# Side-chain changes in a nanobody against a carrier domain-containing protein

The nanobody covers a largely nonpolar surface of its target, a carrier domain-containing protein. On one side lies a helix that begins beside two aspartates, and on the other are loops and a short strand bearing phenylalanines and leucines. The structures and binding effects described here all come from computation, and none has been measured.

Target sequence: MTALDMIREDLRTLLHDKGAQTGEINADTPLLNGPYDIDSLDLATLVVTLEEKTGLTPFANGFVLFHTAGELAALFGG

Starting nanobody (VHH): QVQLVESGGGLVQAGGSLRLSCAASGRTFSIDVVGWFRQAPGKEREIVGAIGLSSGRTYYADSVRGRVTISRDYAQNTVYLQMNSLKPEDTAVYYCAAWEISYDSDSPTIGLQQYWGQGTQVTVSS

Here is the predicted structure of the unmutated complex.
């Protein structure tokens, strides 16, 4: 399972659990101010879940920049 | 920079209650999310729950759902974890963590920074 597949699965679960609209999530999909109702709590929860699933901690050593689901996936090995 | 210090841990009997505190210092107004985690001996660290500081939305893991409440005190820059109906399985070191999530309408880029506390021991005796 790729990191992008994990992000798709986790985001769909988060959105479904809060009763928000879900749909196609691609590498180009923006995580904030995009087509889906994702707030800072959702994003933090997603990052923690990815760290637990992958064992990787890309945010441990300072500020890290990303925009899309694909960019976040790349931080976790793609 | 942000520093986090947990307190309120200790020994409690099964069925009892305990309130943990996460005191934040430094640039605390930049913090968007605070979460509570725990790590039992020989296990991986797991989320207990989290709160979005602006929205007040909370998330709780299924293993603790209905037994814990996260709340905040803006005046003291402190987030609390109230734990009720404690079980021996809740024995762990409990950590608070905070997320600074920067996003500007002028920039498409998300910046993310995590901060972790040093942990506080909770022991639940049978």
């Amino acid at each position: 399972m790729t990191a992008l597949d994990m992000i798709r699965e986790d985001l769909r679960t988060l959105l479904h659990d809060k009763g928000a609209q879900t749909g196609e999530i691609n590498a180009d999909t923006p995580l904030l101010n995009g087509p889906y109702d994702i707030d800072s709590l959702d994003l933090a929860t997603l990052v923690v879940t990815l760290e637990e699933k992958t064992g990787l901690t890309p945010f441990a050593n300072g500020f890290v920049l990303f925009h899309t689901a694909g960019e976040l996936a790349a931080l976790f090995g793609g | 920079q942000v520093q986090l210090v947990e307190s309120g841990g200790g020994l409690v009997q099964a069925g009892g209650s305990l309130r943990l505190s996460c005191a934040a210092s430094g640039r605390t107004f930049s913090i968007d999310v605070v979460g509570w985690f725990r790590q039992a001996p020989g296990k991986e660290r797991e989320i207990v729950g989290a709160i979005g500081l602006s929205s007040g939305r909370t998330y709780y893991a299924d293993s603790v759902r209905g037994r814990v409440t996260i709340s905040r005190d803006y005046a003291q820059n402190t987030v609390y974890l109230q734990m009720n109906s404690l079980k021996p399985e809740d024995t762990a070191v409990y950590y608070c963590a905070a997320w600074e999530i920067s996003y500007d309408s002028d920039s498409p880029t998300i910046g993310l920074q995590q901060y972790w506390g040093q942990g506080t021991q909770v022991t639940v005796s049978s």

Residues are numbered sequentially along each chain, without an antibody numbering scheme. All changes are in the binder, and target residues are identified as such. Each candidate is made from, and compared with, the working design, which is the best so far.

## Candidate 1: W99Y and Q114T

In CDR3, W99 rests against target A44 and V48, while Q114 hydrogen-bonds to target E51 and touches target F59. With both replaced, the score is about level, and the starting design stays.

Y99 keeps both helix contacts, so a smaller ring appears sufficient. T114 gives up its predecessor's contacts for a backbone hydrogen bond with target F59, and framework I47 gains contacts with target V48 and E52. Gains and losses may cancel.

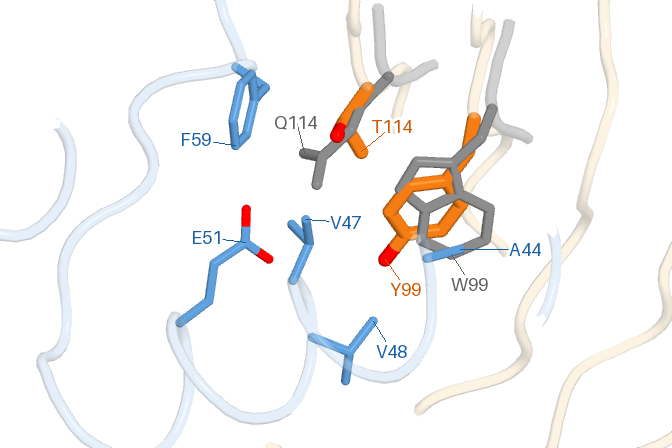
W99Y and Q114T near target A44, V48, E51 and F59, with old side chains gray, new ones orange and target residues blue. Only one of the repeated predictions is pictured each time, with dashes for its possible hydrogen bonds; the text goes by what most predictions agree on, which may be fewer bonds.

## Candidate 2: E100D and P108S

E100 only grazes target F63, and P108, also in CDR3, lies against target H67 and makes a backbone hydrogen bond to it. The modelled interaction gets stronger, and this candidate becomes the working design.

The shorter D100 settles against target F63, while S108 keeps the hydrogen bond without the proline's packing. A closer fit at 100 or a less constrained backbone at 108 could be responsible.

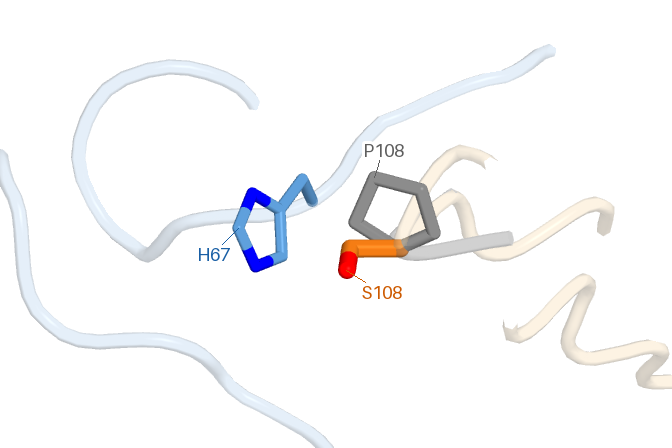
P108S beside target H67.

## Candidate 3: I101G and Q113T

Within CDR3, I101 contacts target S40 and L43, and Q113 lies along target G62 and F63. Changing the pair is expected to hurt severely, and neither change is kept.

The prediction cannot place this binder reliably, so its contacts are unknown. Glycine removes a nonpolar side chain and threonine shortens the reach at 113, which plausibly weakens two supports at once.

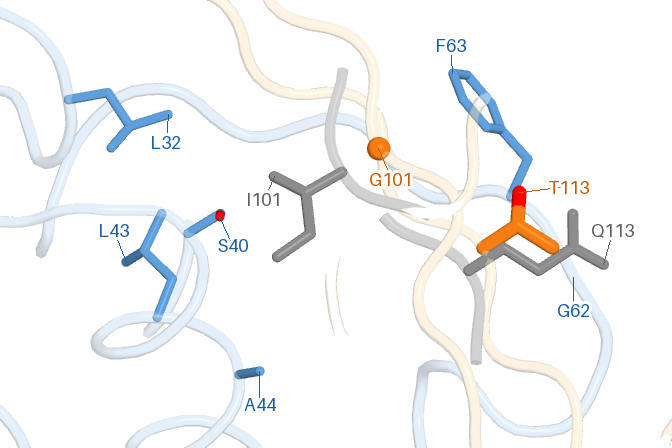
I101G and Q113T with target S40, L43, G62 and F63.

## Candidate 4: V33I and T109V

V33 of CDR1 meets the target helix at S40, L41 and A44, and T109 of CDR3 touches target L65. This candidate is inferior by the score and is set aside.

Both new residues keep the same partners. Elsewhere, I101 loses target L43 and Q114 gains a backbone bond with target F59. The extra carbon at 33 may crowd the helix, or the hydroxyl at 109 may matter, but the contacts do not settle it.

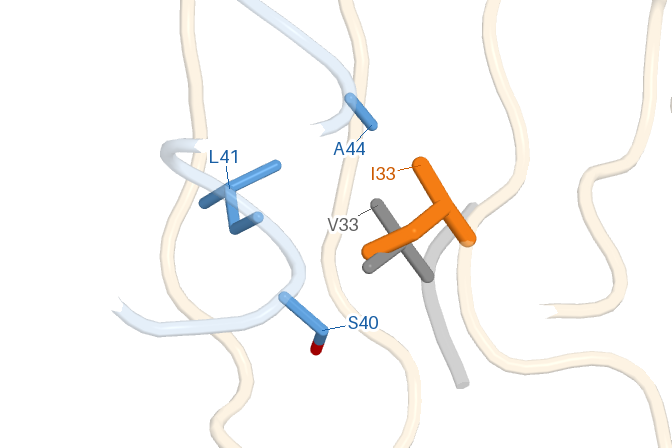
V33I against target S40, L41 and A44.

## Candidate 5: I110M and Q113S

I110 sits among target L31, L32, L43 and F66 and pairs its backbone with the last of these. Q113 covers target G62 and F63. The modelled interaction gets much weaker, so the working design stands.

M110 retains the backbone pairing but trades target L43 for H67, and S113 scarcely reaches its two partners. Flexible methionine may fill the hydrophobic patch less snugly than isoleucine, and serine is probably too short.

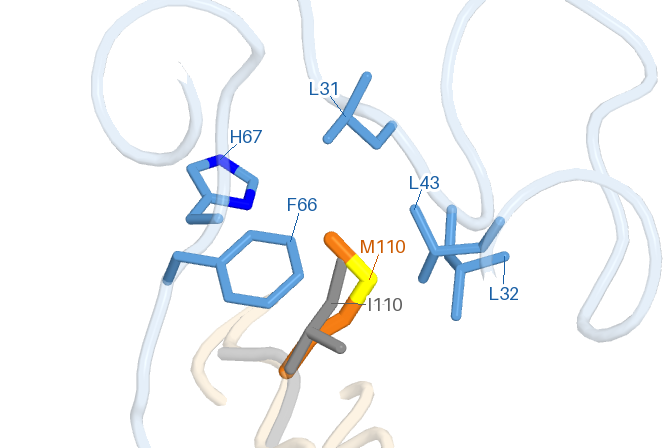
I110M among target L31, L32, L43, F66 and H67.

## Candidate 6: W99Y and S108G

W99 spans target A44 and V48, and the backbone of S108 hydrogen-bonds to target H67. Together the changes are expected to help, and both are carried forward.

Y99 contacts only target A44, G108 merely brushes target F66 and H67, and I101 loses target L43. These losses do not explain the gain. Glycine may let CDR3 adopt a less strained turn, although its effect is not isolated.

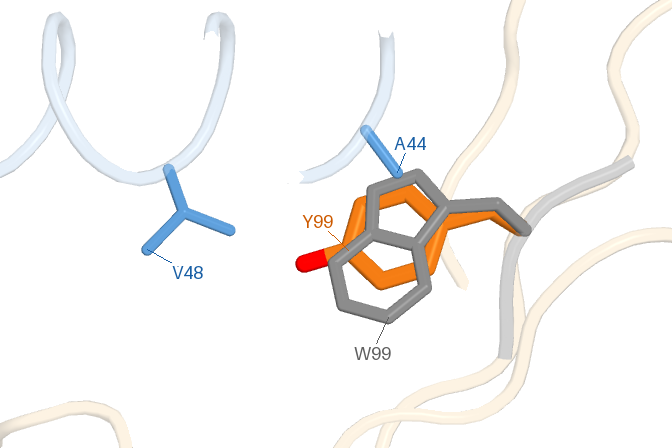
W99Y beside target A44 and V48.

## Candidate 7: V33W and S102V

V33 fits against target S40, L41 and A44, whereas S102 of CDR3 hardly meets target F63. By the score, the candidate is far inferior, and it is dropped.

V102 now contacts target F63 and Y99 regains target V48, but W33 loses target S40 and I110 loses target L31. The large indole may hold the binder away from the start of the helix.

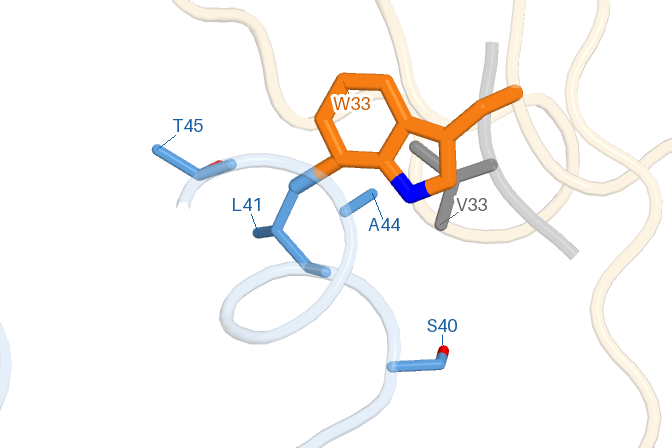
V33W with target S40, L41, A44 and T45.

## Candidate 8: G108M and L112V

G108 has only marginal contact with target F66 and H67. L112 of CDR3 lies against target F59 and F66 and pairs its backbone with target V64. The modelled interaction weakens sharply, and the working design is retained.

M108 leans on target H67, V112 keeps the leucine's partners, and D100 loses target F63. Valine may reach less deeply between the phenylalanines, or methionine may restrict a turn that glycine allows.

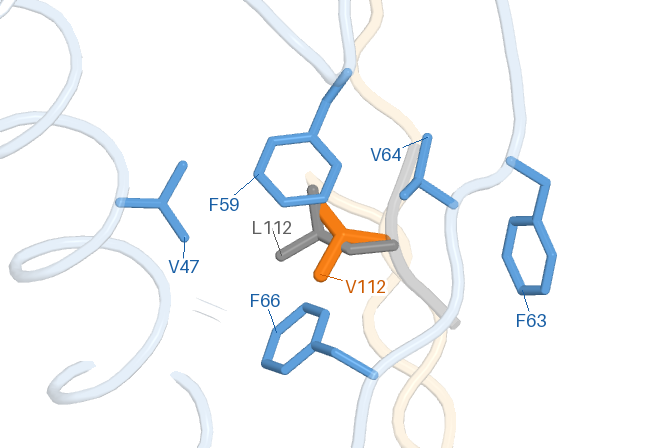
L112V near target F59, V64 and F66.

## Candidate 9: Y99F and D100E

Y99 touches target A44, and its neighbor D100 touches target F63. These changes are expected to make little difference and are not adopted.

F99 reaches both target A44 and V48, while E100 has no persistent partner. Added nonpolar contact may offset that loss, and the tyrosine hydroxyl seems dispensable.

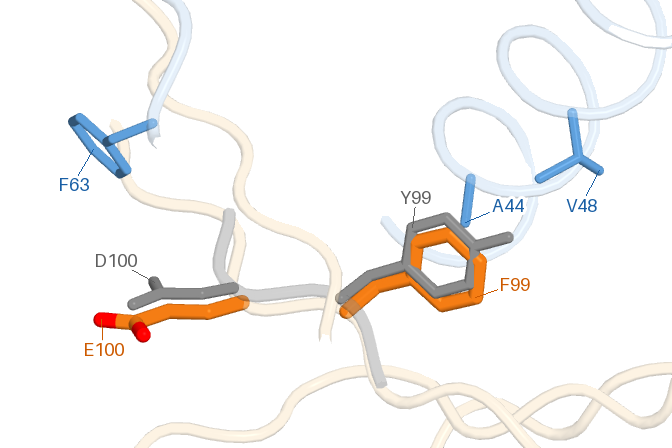
Y99F and D100E with target A44, V48 and F63.

## Candidate 10: D100E and G108D

D100 rests on target F63, and G108 passes lightly by target F66 and H67. The result is inferior by the score, leaving the working design unchanged.

E100 again lacks a lasting contact, while D108 touches target H67 and makes a backbone hydrogen bond to it. Since D100E is tolerated alongside Y99F, suspicion falls on G108D, perhaps through lost backbone freedom or a partly buried charge.

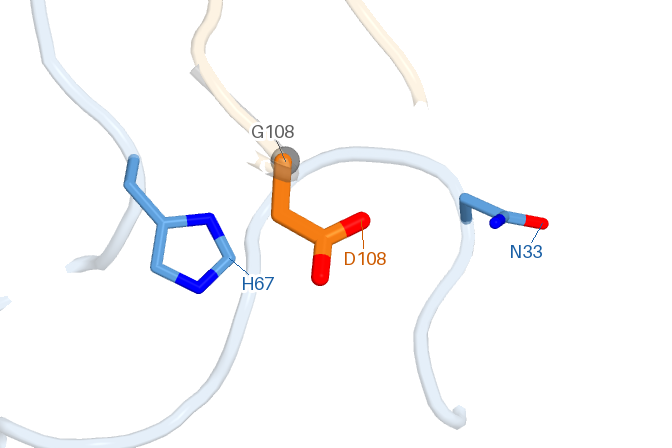
G108D near target N33 and H67.

## Candidate 11: R57Y and T58S

R57 of CDR2 forms salt bridges with target D39 and D42 and contacts target L41, though it also lies near the positive target K18. T58 just skims target L41. This pair is expected to hurt and is discarded.

Y57 and S58 both have only faint contact with target L41. Tyrosine removes the possible repulsion but also the salt bridges, which probably matter more.

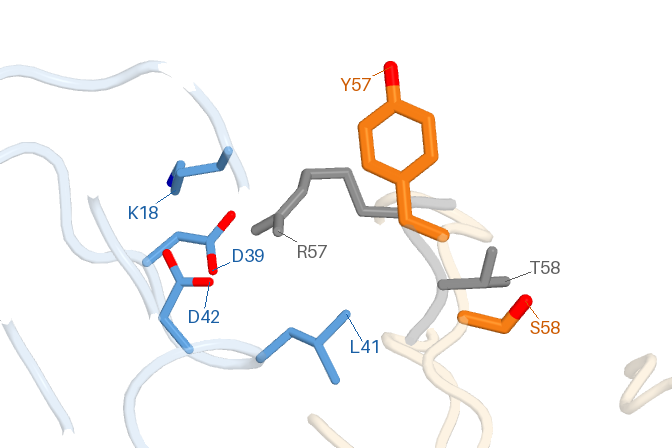
R57Y and T58S with target K18, D39, L41 and D42.

## Candidate 12: V33Y and Q113H

V33 contacts target S40, L41 and A44, and Q113 rests on target G62 and F63. With rings at both positions, the modelled interaction is much weaker, and the working design holds.

H113 keeps both partners and adds a hydrogen bond to the target G62 backbone, but Y33 retains only target A44. As with tryptophan, an aromatic ring seems too bulky at 33, although histidine may share in the loss.

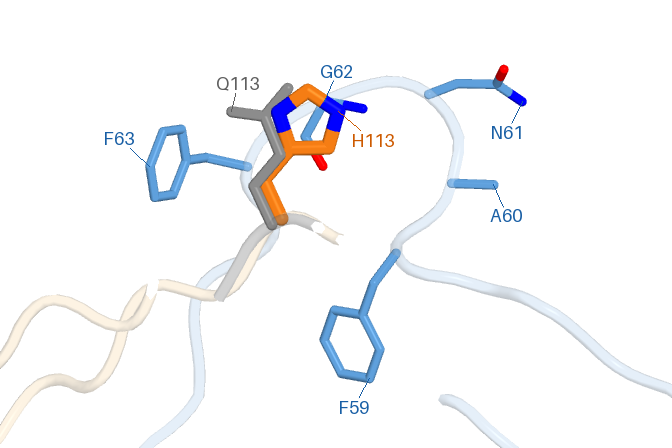
Q113H beside target N61, G62 and F63.

## Candidate 13: D32A and Q114T

D32 of CDR1 sits at the fringe of the interface by target S40. Q114 hydrogen-bonds to target E51 and touches target F59. The candidate is superior by the score and becomes the working design.

A32 remains peripheral. T114 exchanges the glutamine's contacts for a backbone hydrogen bond with target F59, and Q113 gains a bond to the target F63 backbone. Closer pairing along this edge may contribute, as may removing a negative charge near the acidic start of the helix.

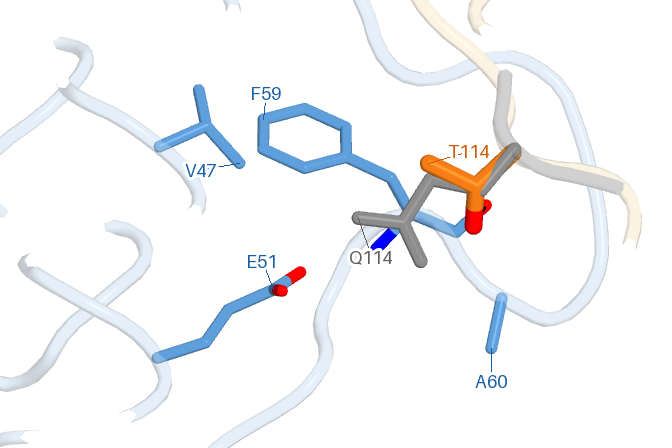
Q114T near target E51, F59 and A60.

## Candidate 14: I110F and L112I

I110 now contacts target L32, L43 and F66, and L112 contacts target F59 and F66. Their backbones pair with target F66 and V64, respectively. The changes are expected to hurt greatly and are not kept.

Both backbone pairings survive, F110 adds target L31 and H67, and I112 adds target L43. However, T109 loses target L65 and Q113 loses its hydrogen bond. A bulkier 110 or a β-branched 112 may shift CDR3 out of its best fit.

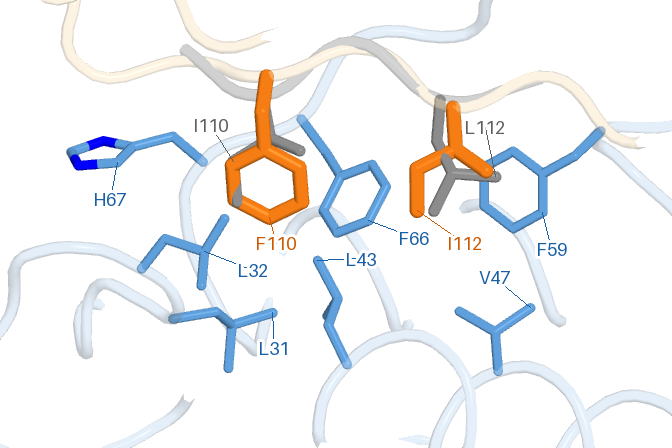
I110F and L112I among target L31, L32, L43, F59 and F66.

## Candidate 15: I101W and Q113I

I101 touches target S40, while Q113 lies on target G62 and F63 and hydrogen-bonds to the latter's backbone. The score rates this candidate far inferior, so the working design remains.

W101 extends to target L43 and A44. I113 keeps its packing but has no polar side chain to form the hydrogen bond, and D100 loses target F63. Crowding at the helix or the lost polar contact could account for the decline.

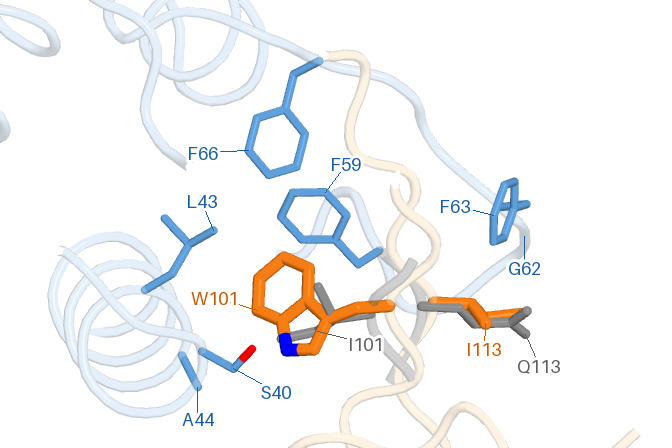
I101W and Q113I with target S40, L43, A44, G62 and F63.

## Candidate 16: T109W and L112Y

T109 touches target L65, and L112 sits against target F59 and F66, its backbone paired with target V64. The modelled interaction gets weaker, and neither change is carried forward.

W109 spreads onto target F66, H67 and E71, and Y112 adds target L43 and V47. Meanwhile D100 loses target F63, and Q113 and T114 lose their hydrogen bonds to the target backbone. The rings seem to gain surface by displacing their neighbors.

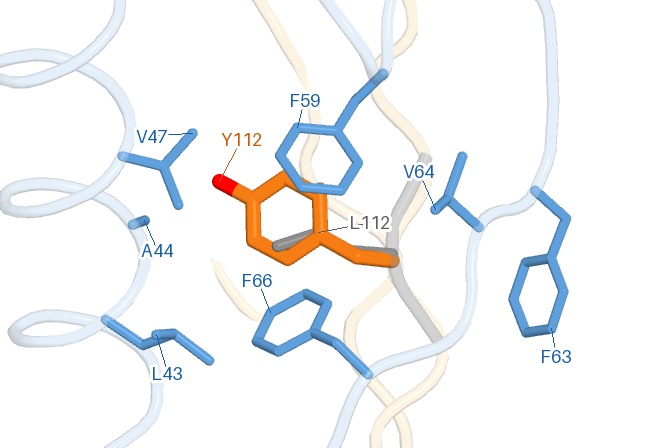
L112Y among target L43, V47, F59 and F66.

## The final design

Candidate 13 is the best overall. It differs from the start by D32A, W99Y, E100D, P108G and Q114T, is far superior by the score, and has a confidently predicted interface.

Final sequence: QVQLVESGGGLVQAGGSLRLSCAASGRTFSIAVVGWFRQAPGKEREIVGAIGLSSGRTYYADSVRGRVTISRDYAQNTVYLQMNSLKPEDTAVYYCAAYDISYDSDSGTIGLQTYWGQGTQVTVSS

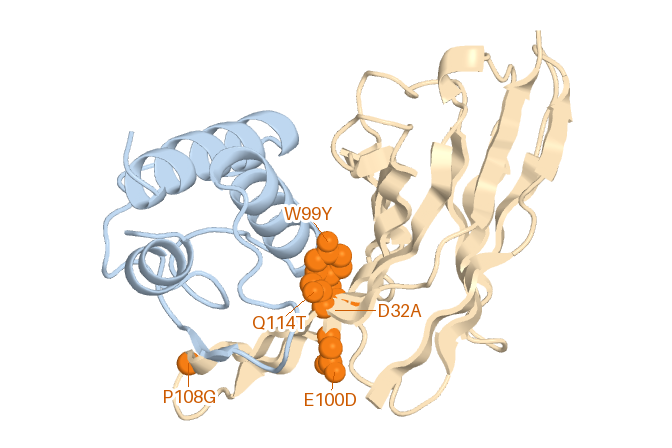
The final complex, with the target pale blue, the binder pale orange and side chains that differ from the start as orange spheres.

## What this target wants from a binder

The predictions favor a CDR3 that runs along the target's strand and adjoining loop, with the backbones of I110, L112 and T114 bonding to target F66, V64 and F59. They favor medium aliphatic side chains here, isoleucine at 110 and leucine at 112, and a glutamine at 113 that can both cover target F63 and bond to its backbone. Every candidate that alters 110, 112 or 113 scores lower.

At the helix, the predictions favor a compact valine at 33, isoleucine at 101, an aromatic ring at 99, and arginine at 57 facing target D39 and D42. Framework F37 and I47 cover target V48. The best design also has small residues at 32 and 108 and aspartate at 100. Because changes come in pairs, each individual preference is an inference.

The predictions argue against extra bulk at 33, glycine or tryptophan at 101, loss of the salt bridges, and large rings within the paired stretch of CDR3. Additional contacts alone are a poor guide, since several candidates touch more of the target yet are predicted to bind more weakly.